A phenylalanine set among charged helical residues marks this site on a bacterial YfcL family protein, the target of an antibody Fv.

Target sequence: MQIERAENLLQWLLSEEDCENDDRRFYCSYLIAHTSLAMSDSVSDSNFFSTMAQSLLETLDKDKLSDQDKTGINSLWLEACDL

Starting Fv: VH: EVQLQESGPSLVKPSQTLSLTCSVTGDSISSDAWSWIRKFPGNKLEYMGYIRSDGSTQYHPSLKSRISITRDTSKNQYYLQLNSVTTEDTATYYCASFYGDVWGAGTTVTVSS VL: DIVLTQSPATLSVTPGDSVSLSCRASQSVGIVLHWYQQKSHESPRLLIKYASKRLSGIPSRFSGSGSGTDFTLSINSVETEDFGMYFCQQRLHSPGTFGGGTKLEIK

Predicted structure:
Amino acid sequence: MQIERAENLLQWLLSEEDCENDDRRFYCSYLIAHTSLAMSDSVSDSNFFSTMAQSLLETLDKDKLSDQDKTGINSLWLEACDL
Amino acid sequence: EVQLQESGPSLVKPSQTLSLTCSVTGDSISSDAWSWIRKFPGNKLEYMGYIRSDGSTQYHPSLKSRISITRDTSKNQYYLQLNSVTTEDTATYYCASFYGDVWGAGTTVTVSS
Amino acid sequence: DIVLTQSPATLSVTPGDSVSLSCRASQSVGIVLHWYQQKSHESPRLLIKYASKRLSGIPSRFSGSGSGTDFTLSINSVETEDFGMYFCQQRLHSPGTFGGGTKLEIK
């Protein structure tokens, strides 16, 4: 099975992590961590995106994140999904 | 070009508070995240904690009861305060950008009676 | 805490040799593994972030690979300015932790 879309998404996040905006860098680093873990458990792009959706739902509520952080991470995730 | 410089005492007595300053030039500290790392004798590095642009902090769990990282945006400085030091706190202390791409030169602090 | 075990502790080489430095994590850190160089009397310098992404200005003879628990920093054709300490760092699990280092020294 291929996870080509997941791999492209991860490379995009790595590129975006070099941005000047510190909040966006933080959101990138958060998503890179989750993406790399989800990829190691996934056998297909479908499985990867399902794992990511579940992971983000659980962790955004559990982690000590501000409302701004949660919004920024979700917004960045939506950008990543439109690739 | 972003530059960081540590300042503070080189000798602190046990049970006292270690206070260090990081002076930042070439960037506004209010727009970025900043960290403190220390290197013990024997080359062991420890990530002590950081302060984010919104002022929130995160600390190493073993230090949480005695560490404080604060900032003064008008002076473009951020600070380390480590209470109740022992000889085990003897180390070279570095300030660094959160992501580790810019580091200060380091300052060696000895805790001794 | 995540333990990062670096091996070997010391690596003695002649300039021109190619070397590999190992970093092994006690549990998966995904790709959130970074490599630093520290020369004598200098502060650490970030070389590679996220296992394989070389920072701007770092020579192409440095490369990183790995994911999960096993990571490698490779230096192709070591130069005299490369001698010093090399540390890996994980930032996936709080608190972020460093390995014990590998000393790269001249023969």

Structures were modelled, and each mutation's effect on binding was calculated rather than measured. Numbering is sequential along each chain. Each variant was compared with its parent, the best design so far.

## Variant 1

Heavy-chain D32H with light-chain G30Y and K49R was computed to be unfavorable. The new tyrosine packed against target S36 and L37, but framework R49 kept the salt bridge to target E17 while losing that to D18. Light-chain K53 also lost D18, so poorer charge pairing may have contributed.

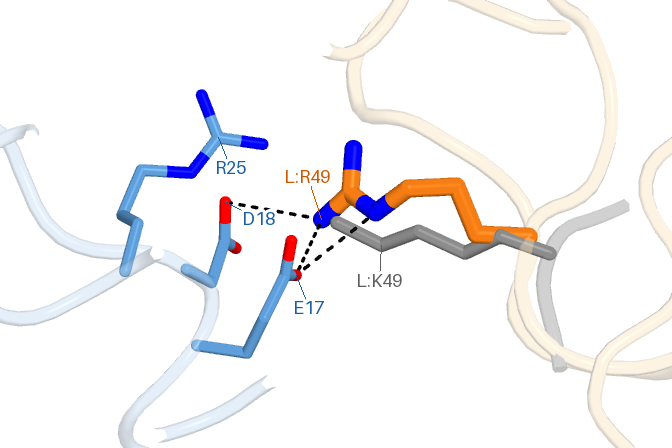
Light-chain K49R near target E17, D18 and R25, with the old side chain gray, the new orange and target residues blue. The close-ups each come from a single predicted structure, whose polar contacts are dashed; the discussion ignores those that don't recur across predictions.

## Variant 2

Light-chain S94L, in CDR-L3, was predicted to improve binding and was kept. Neither side chain touched the target consistently. Hydrogen bonds appeared from the heavy-chain A33 backbone to target D22 and from heavy-chain S53 to target D23, suggesting an indirect effect.

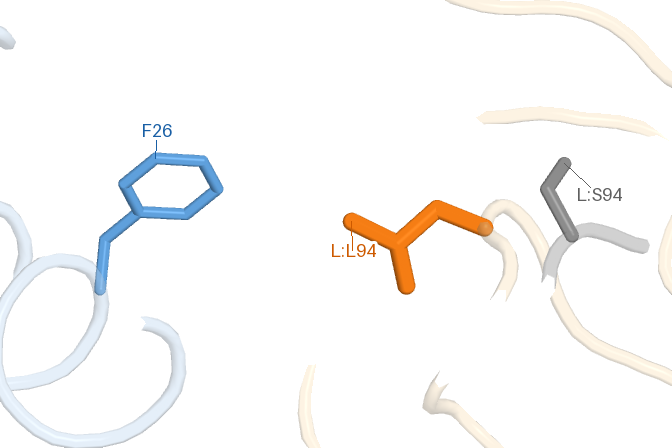
Light-chain S94L with target F26.

## Variant 3

Heavy-chain R52N and S53D with light-chain L92Q came out far behind in the prediction, with no reliable binding mode. In CDR-H2, R52 had paired with target D23 and D69 and lain against F26. Removing its charge while adding an acid beside D23 plausibly caused repulsion.

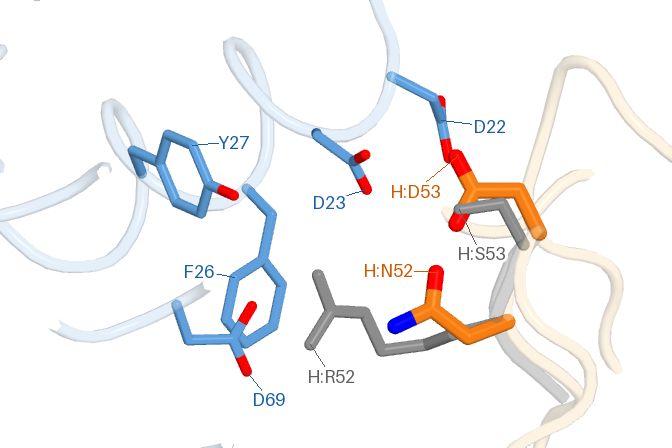
Heavy-chain R52N and S53D, overlaid on the parent's pose, with target D22, D23, F26, Y27 and D69.

## Variant 4

Heavy-chain Y99P was predicted to be severely damaging. The CDR-H3 tyrosine had packed against target R25 and hydrogen-bonded to the D22 and F26 backbones; proline made no lasting contact. Losing the aromatic ring and constraining the loop could both have mattered.

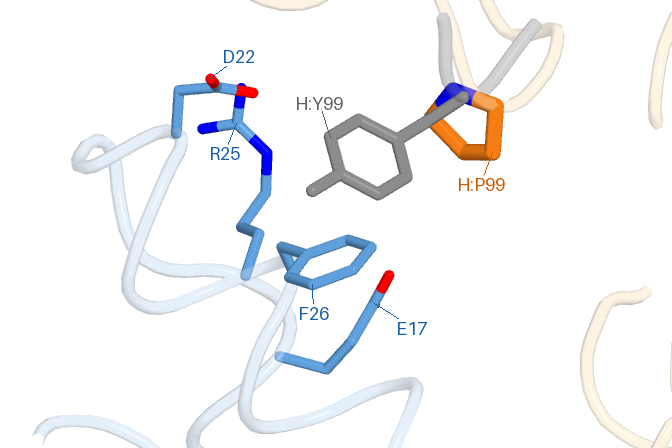
Heavy-chain Y99P with target E17, D22, R25 and F26.

## Variant 5

Light-chain V29S, K49R and L92W were expected to hurt greatly, and the complex could not be modelled confidently. V29 had grazed target L37, while L92 had covered target A33 and L37. Serine may have undermined CDR-L1, but no mutation was isolated.

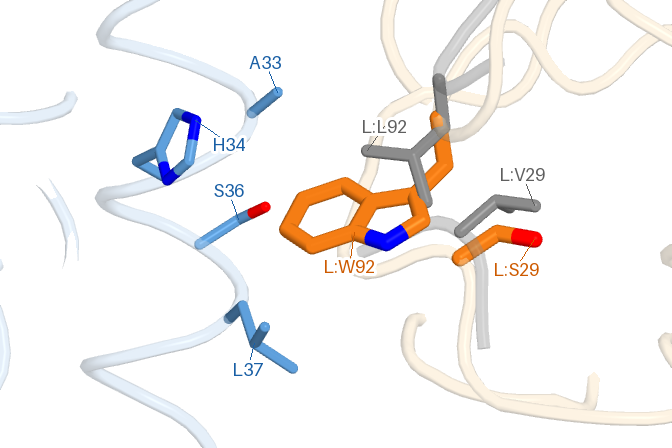
Light-chain L92W and V29S with target A33, H34, S36 and L37.

## Variant 6

Heavy-chain S53T and S56N came out ahead in the prediction, and both entered the parent. Threonine preserved the hydrogen bond to target D23 and added packing against D22, probably through its extra methyl group. Asparagine brushed target S66, where serine had lacked a steady partner. Either could have helped.

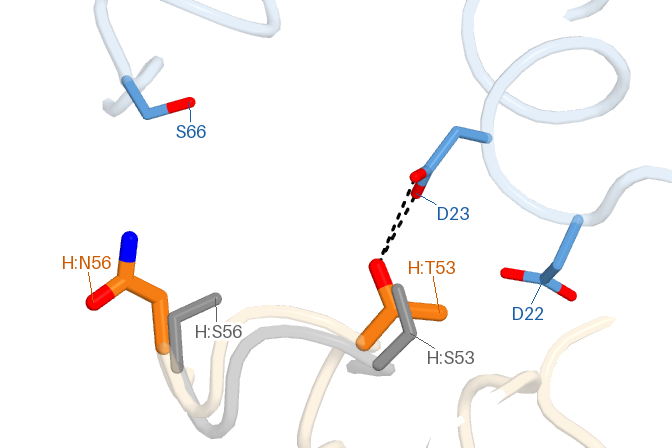
Heavy-chain S53T and S56N with target D22, D23 and S66.

## Variant 7

Heavy-chain N56G with light-chain I31K was predicted to impair binding sharply. Glycine gave up the faint touch on target S66. In CDR-L1, lysine retained the contacts with target S36 but abandoned L10, L14 and I32, a greasy patch seemingly better suited to isoleucine.

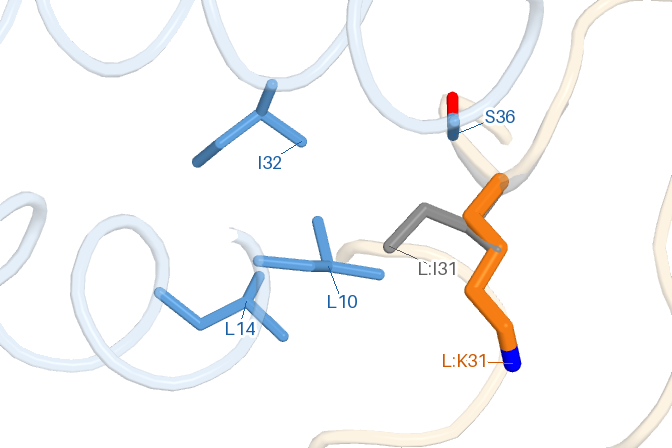
Light-chain I31K with target L10, L14, I32 and S36.

## Variant 8

Heavy-chain R52I and N56R were computed to be highly unfavorable, leaving the docking uncertain. Isoleucine could not form salt bridges to target D23 and D69, and an arginine at position 56, previously near target S66, apparently offered no substitute.

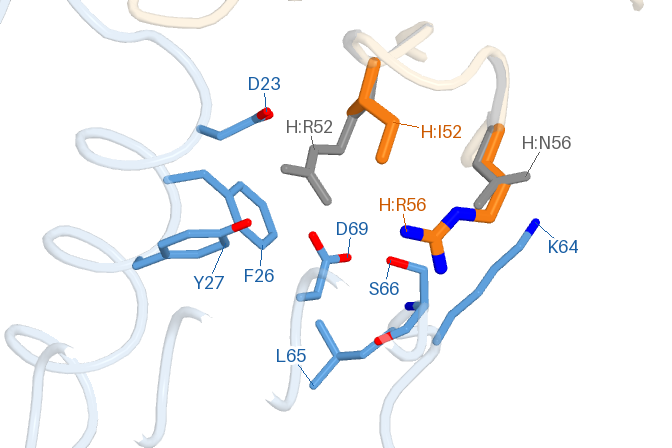
Heavy-chain R52I and N56R, overlaid on the parent's pose, with target D23, F26, Y27, K64, L65, S66 and D69.

## Variant 9

Light-chain I31M, K53E and L92M fell far behind in the prediction. M92 added target H34, but M31 lost target L10, L14 and I32 despite being hydrophobic, hinting that shape mattered. The charge reversal in CDR-L2 removed a salt bridge to target D18 and a hydrogen bond to the L14 backbone.

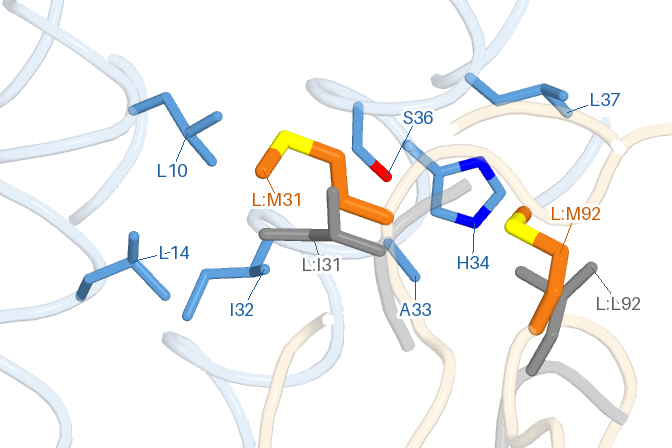
Light-chain I31M and L92M with target L10, L14, I32, A33, H34, S36 and L37.

## Variant 10

Heavy-chain D32K with light-chain K49Y and L92F was predicted to be tolerated, ending about level with the parent, which was retained. K32 removed a like-charge pairing with target D22, and F92 still covered target A33 and L37. Y49 traded salt bridges to target E17 and D18 for hydrogen bonding and packing with D18. Gains and losses may have cancelled.

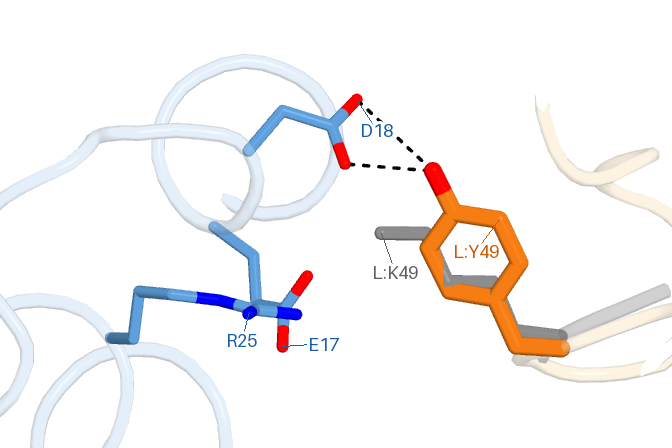
Light-chain K49Y with target E17, D18 and R25.

## Variant 11

Heavy-chain D32N with light-chain K49R and L92W was expected to hurt. N32 only skimmed target D22, R49 kept the salt bridges to target E17 and D18, and W92 added target H34. These contacts did not clearly explain the decline.

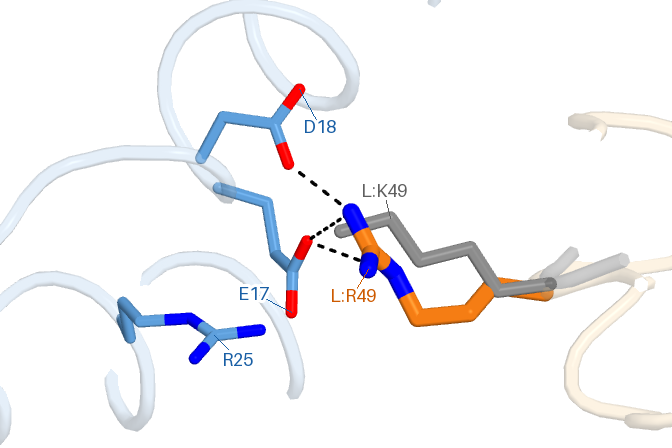
Light-chain K49R with target E17, D18 and R25.

## Variant 12

Heavy-chain A33S and R52A with light-chain G30S were predicted to be very damaging, and no dependable complex emerged. The serines replaced small residues near target D22 and S36, respectively. Alanine stripped away the charge facing target D23 and D69, the likeliest cause, since every variant lacking R52 had lost a trustworthy pose.

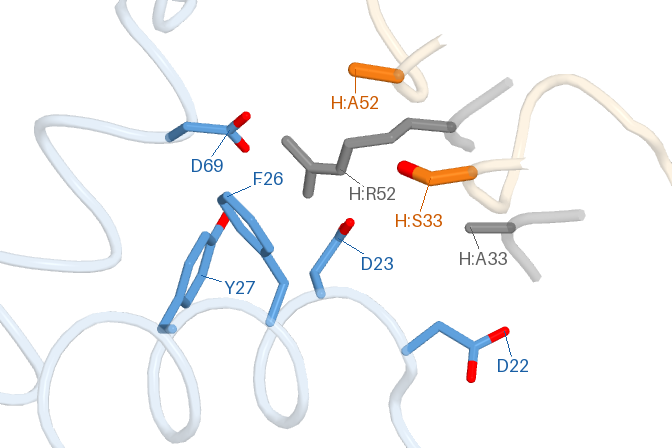
Heavy-chain R52A and A33S with target D22, D23, F26, Y27 and D69.

## Variant 13

Heavy-chain A33K and F98L with light-chain Y50N were computed to be strongly unfavorable, with the Fv's placement unresolved. F98 had rested against target F26, and CDR-L2 Y50 against target L14, E17 and I32. Removing those rings probably cost packing, though lysine could also have crowded the backbone contact with target D22.

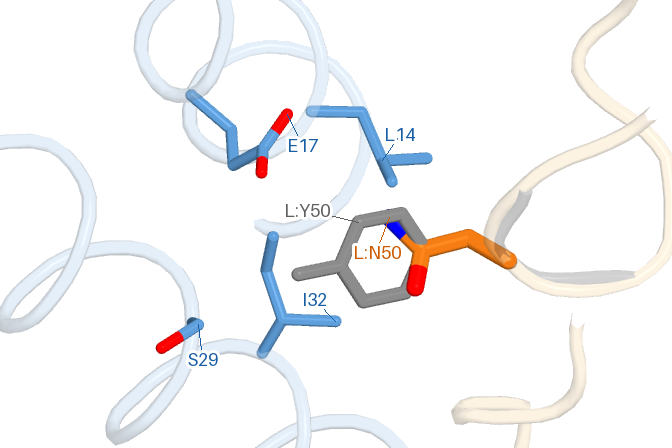
Light-chain Y50N, overlaid on the parent's pose, with target L14, E17, S29 and I32.

## Variant 14

Heavy-chain D54L and Y99H with light-chain Y50R were predicted to impair binding greatly. L54 packed against target S66 and Q68, and R50 gained a salt bridge to target E17. However, H99 lost the bonds to the target backbone, and heavy-chain A33 and T53 lost theirs to target D22 and D23. Disruption there may have outweighed the gains.

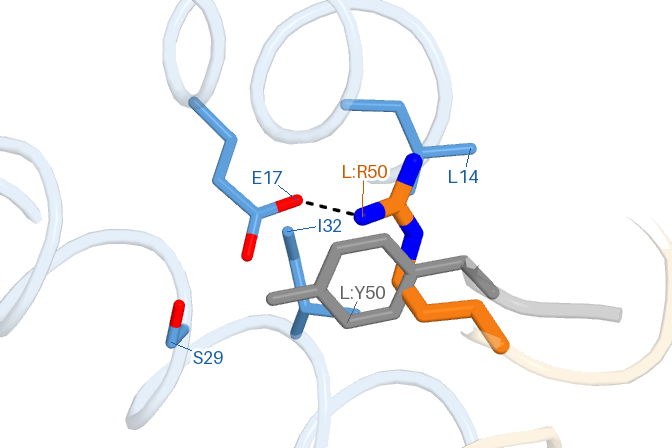
Light-chain Y50R with target L14, E17, S29 and I32.

## Variant 15

Heavy-chain D32R and Y99F with light-chain L92V were predicted to be advantageous, and all were kept. In CDR-H1, R32 packed against target D22 without aspartate's like charge. F99 gave up hydrogen bonding but packed against target R25 and F26, suggesting that the ring mattered more than the hydroxyl. V92 made only slight contact with target A33 and L37. Individual contributions remained unresolved.

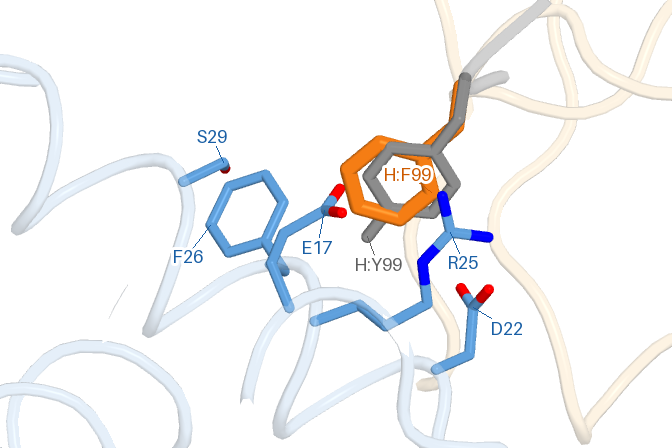
Heavy-chain Y99F with target E17, D22, R25, F26 and S29.

## The resulting design

Variant 15 was the best overall, with a confidently modelled interface and predicted binding far better than the start's. It carried heavy-chain D32R, S53T, S56N and Y99F, plus light-chain L92V and S94L, whose leucine now packed against target F26.

Final Fv: VH: EVQLQESGPSLVKPSQTLSLTCSVTGDSISSRAWSWIRKFPGNKLEYMGYIRTDGNTQYHPSLKSRISITRDTSKNQYYLQLNSVTTEDTATYYCASFFGDVWGAGTTVTVSS VL: DIVLTQSPATLSVTPGDSVSLSCRASQSVGIVLHWYQQKSHESPRLLIKYASKRLSGIPSRFSGSGSGTDFTLSINSVETEDFGMYFCQQRVHLPGTFGGGTKLEIK

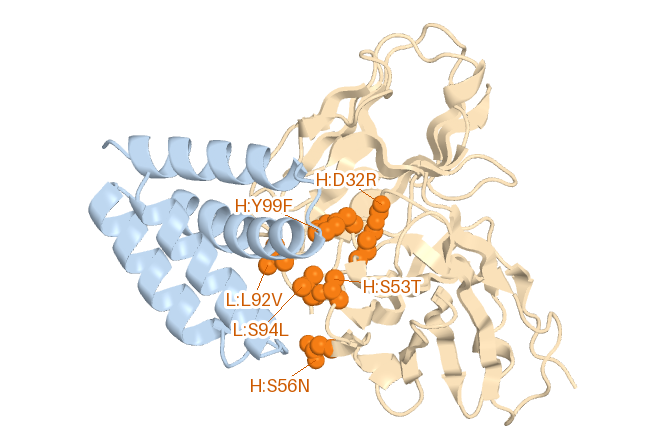
The final complex, with the target pale blue, the binder pale orange and side chains differing from the start as orange spheres.

## What the predictions favored

The predictions favored surrounding target F26 with aromatic heavy-chain F98 and F99, light-chain L94 and heavy-chain R52, whose charge also engaged target D23 and D69. Nearby, the best design placed a small hydrogen-bonding threonine at heavy-chain 53 and arginine at heavy-chain 32, while heavy-chain D101 paired with target R25. On the light chain, branched I31 and aromatic Y50 suited the hydrophobic patch around target L14 and I32, and K49 and K53 complemented acidic E17 and D18. Light-chain 92 accepted several hydrophobic sizes.

The clearest change to avoid was proline at heavy-chain 99. Replacing heavy-chain R52 or light-chain I31 or Y50, or introducing light-chain K49R or K53E, also accompanied poorer predicted binding, although these were tested only in combinations.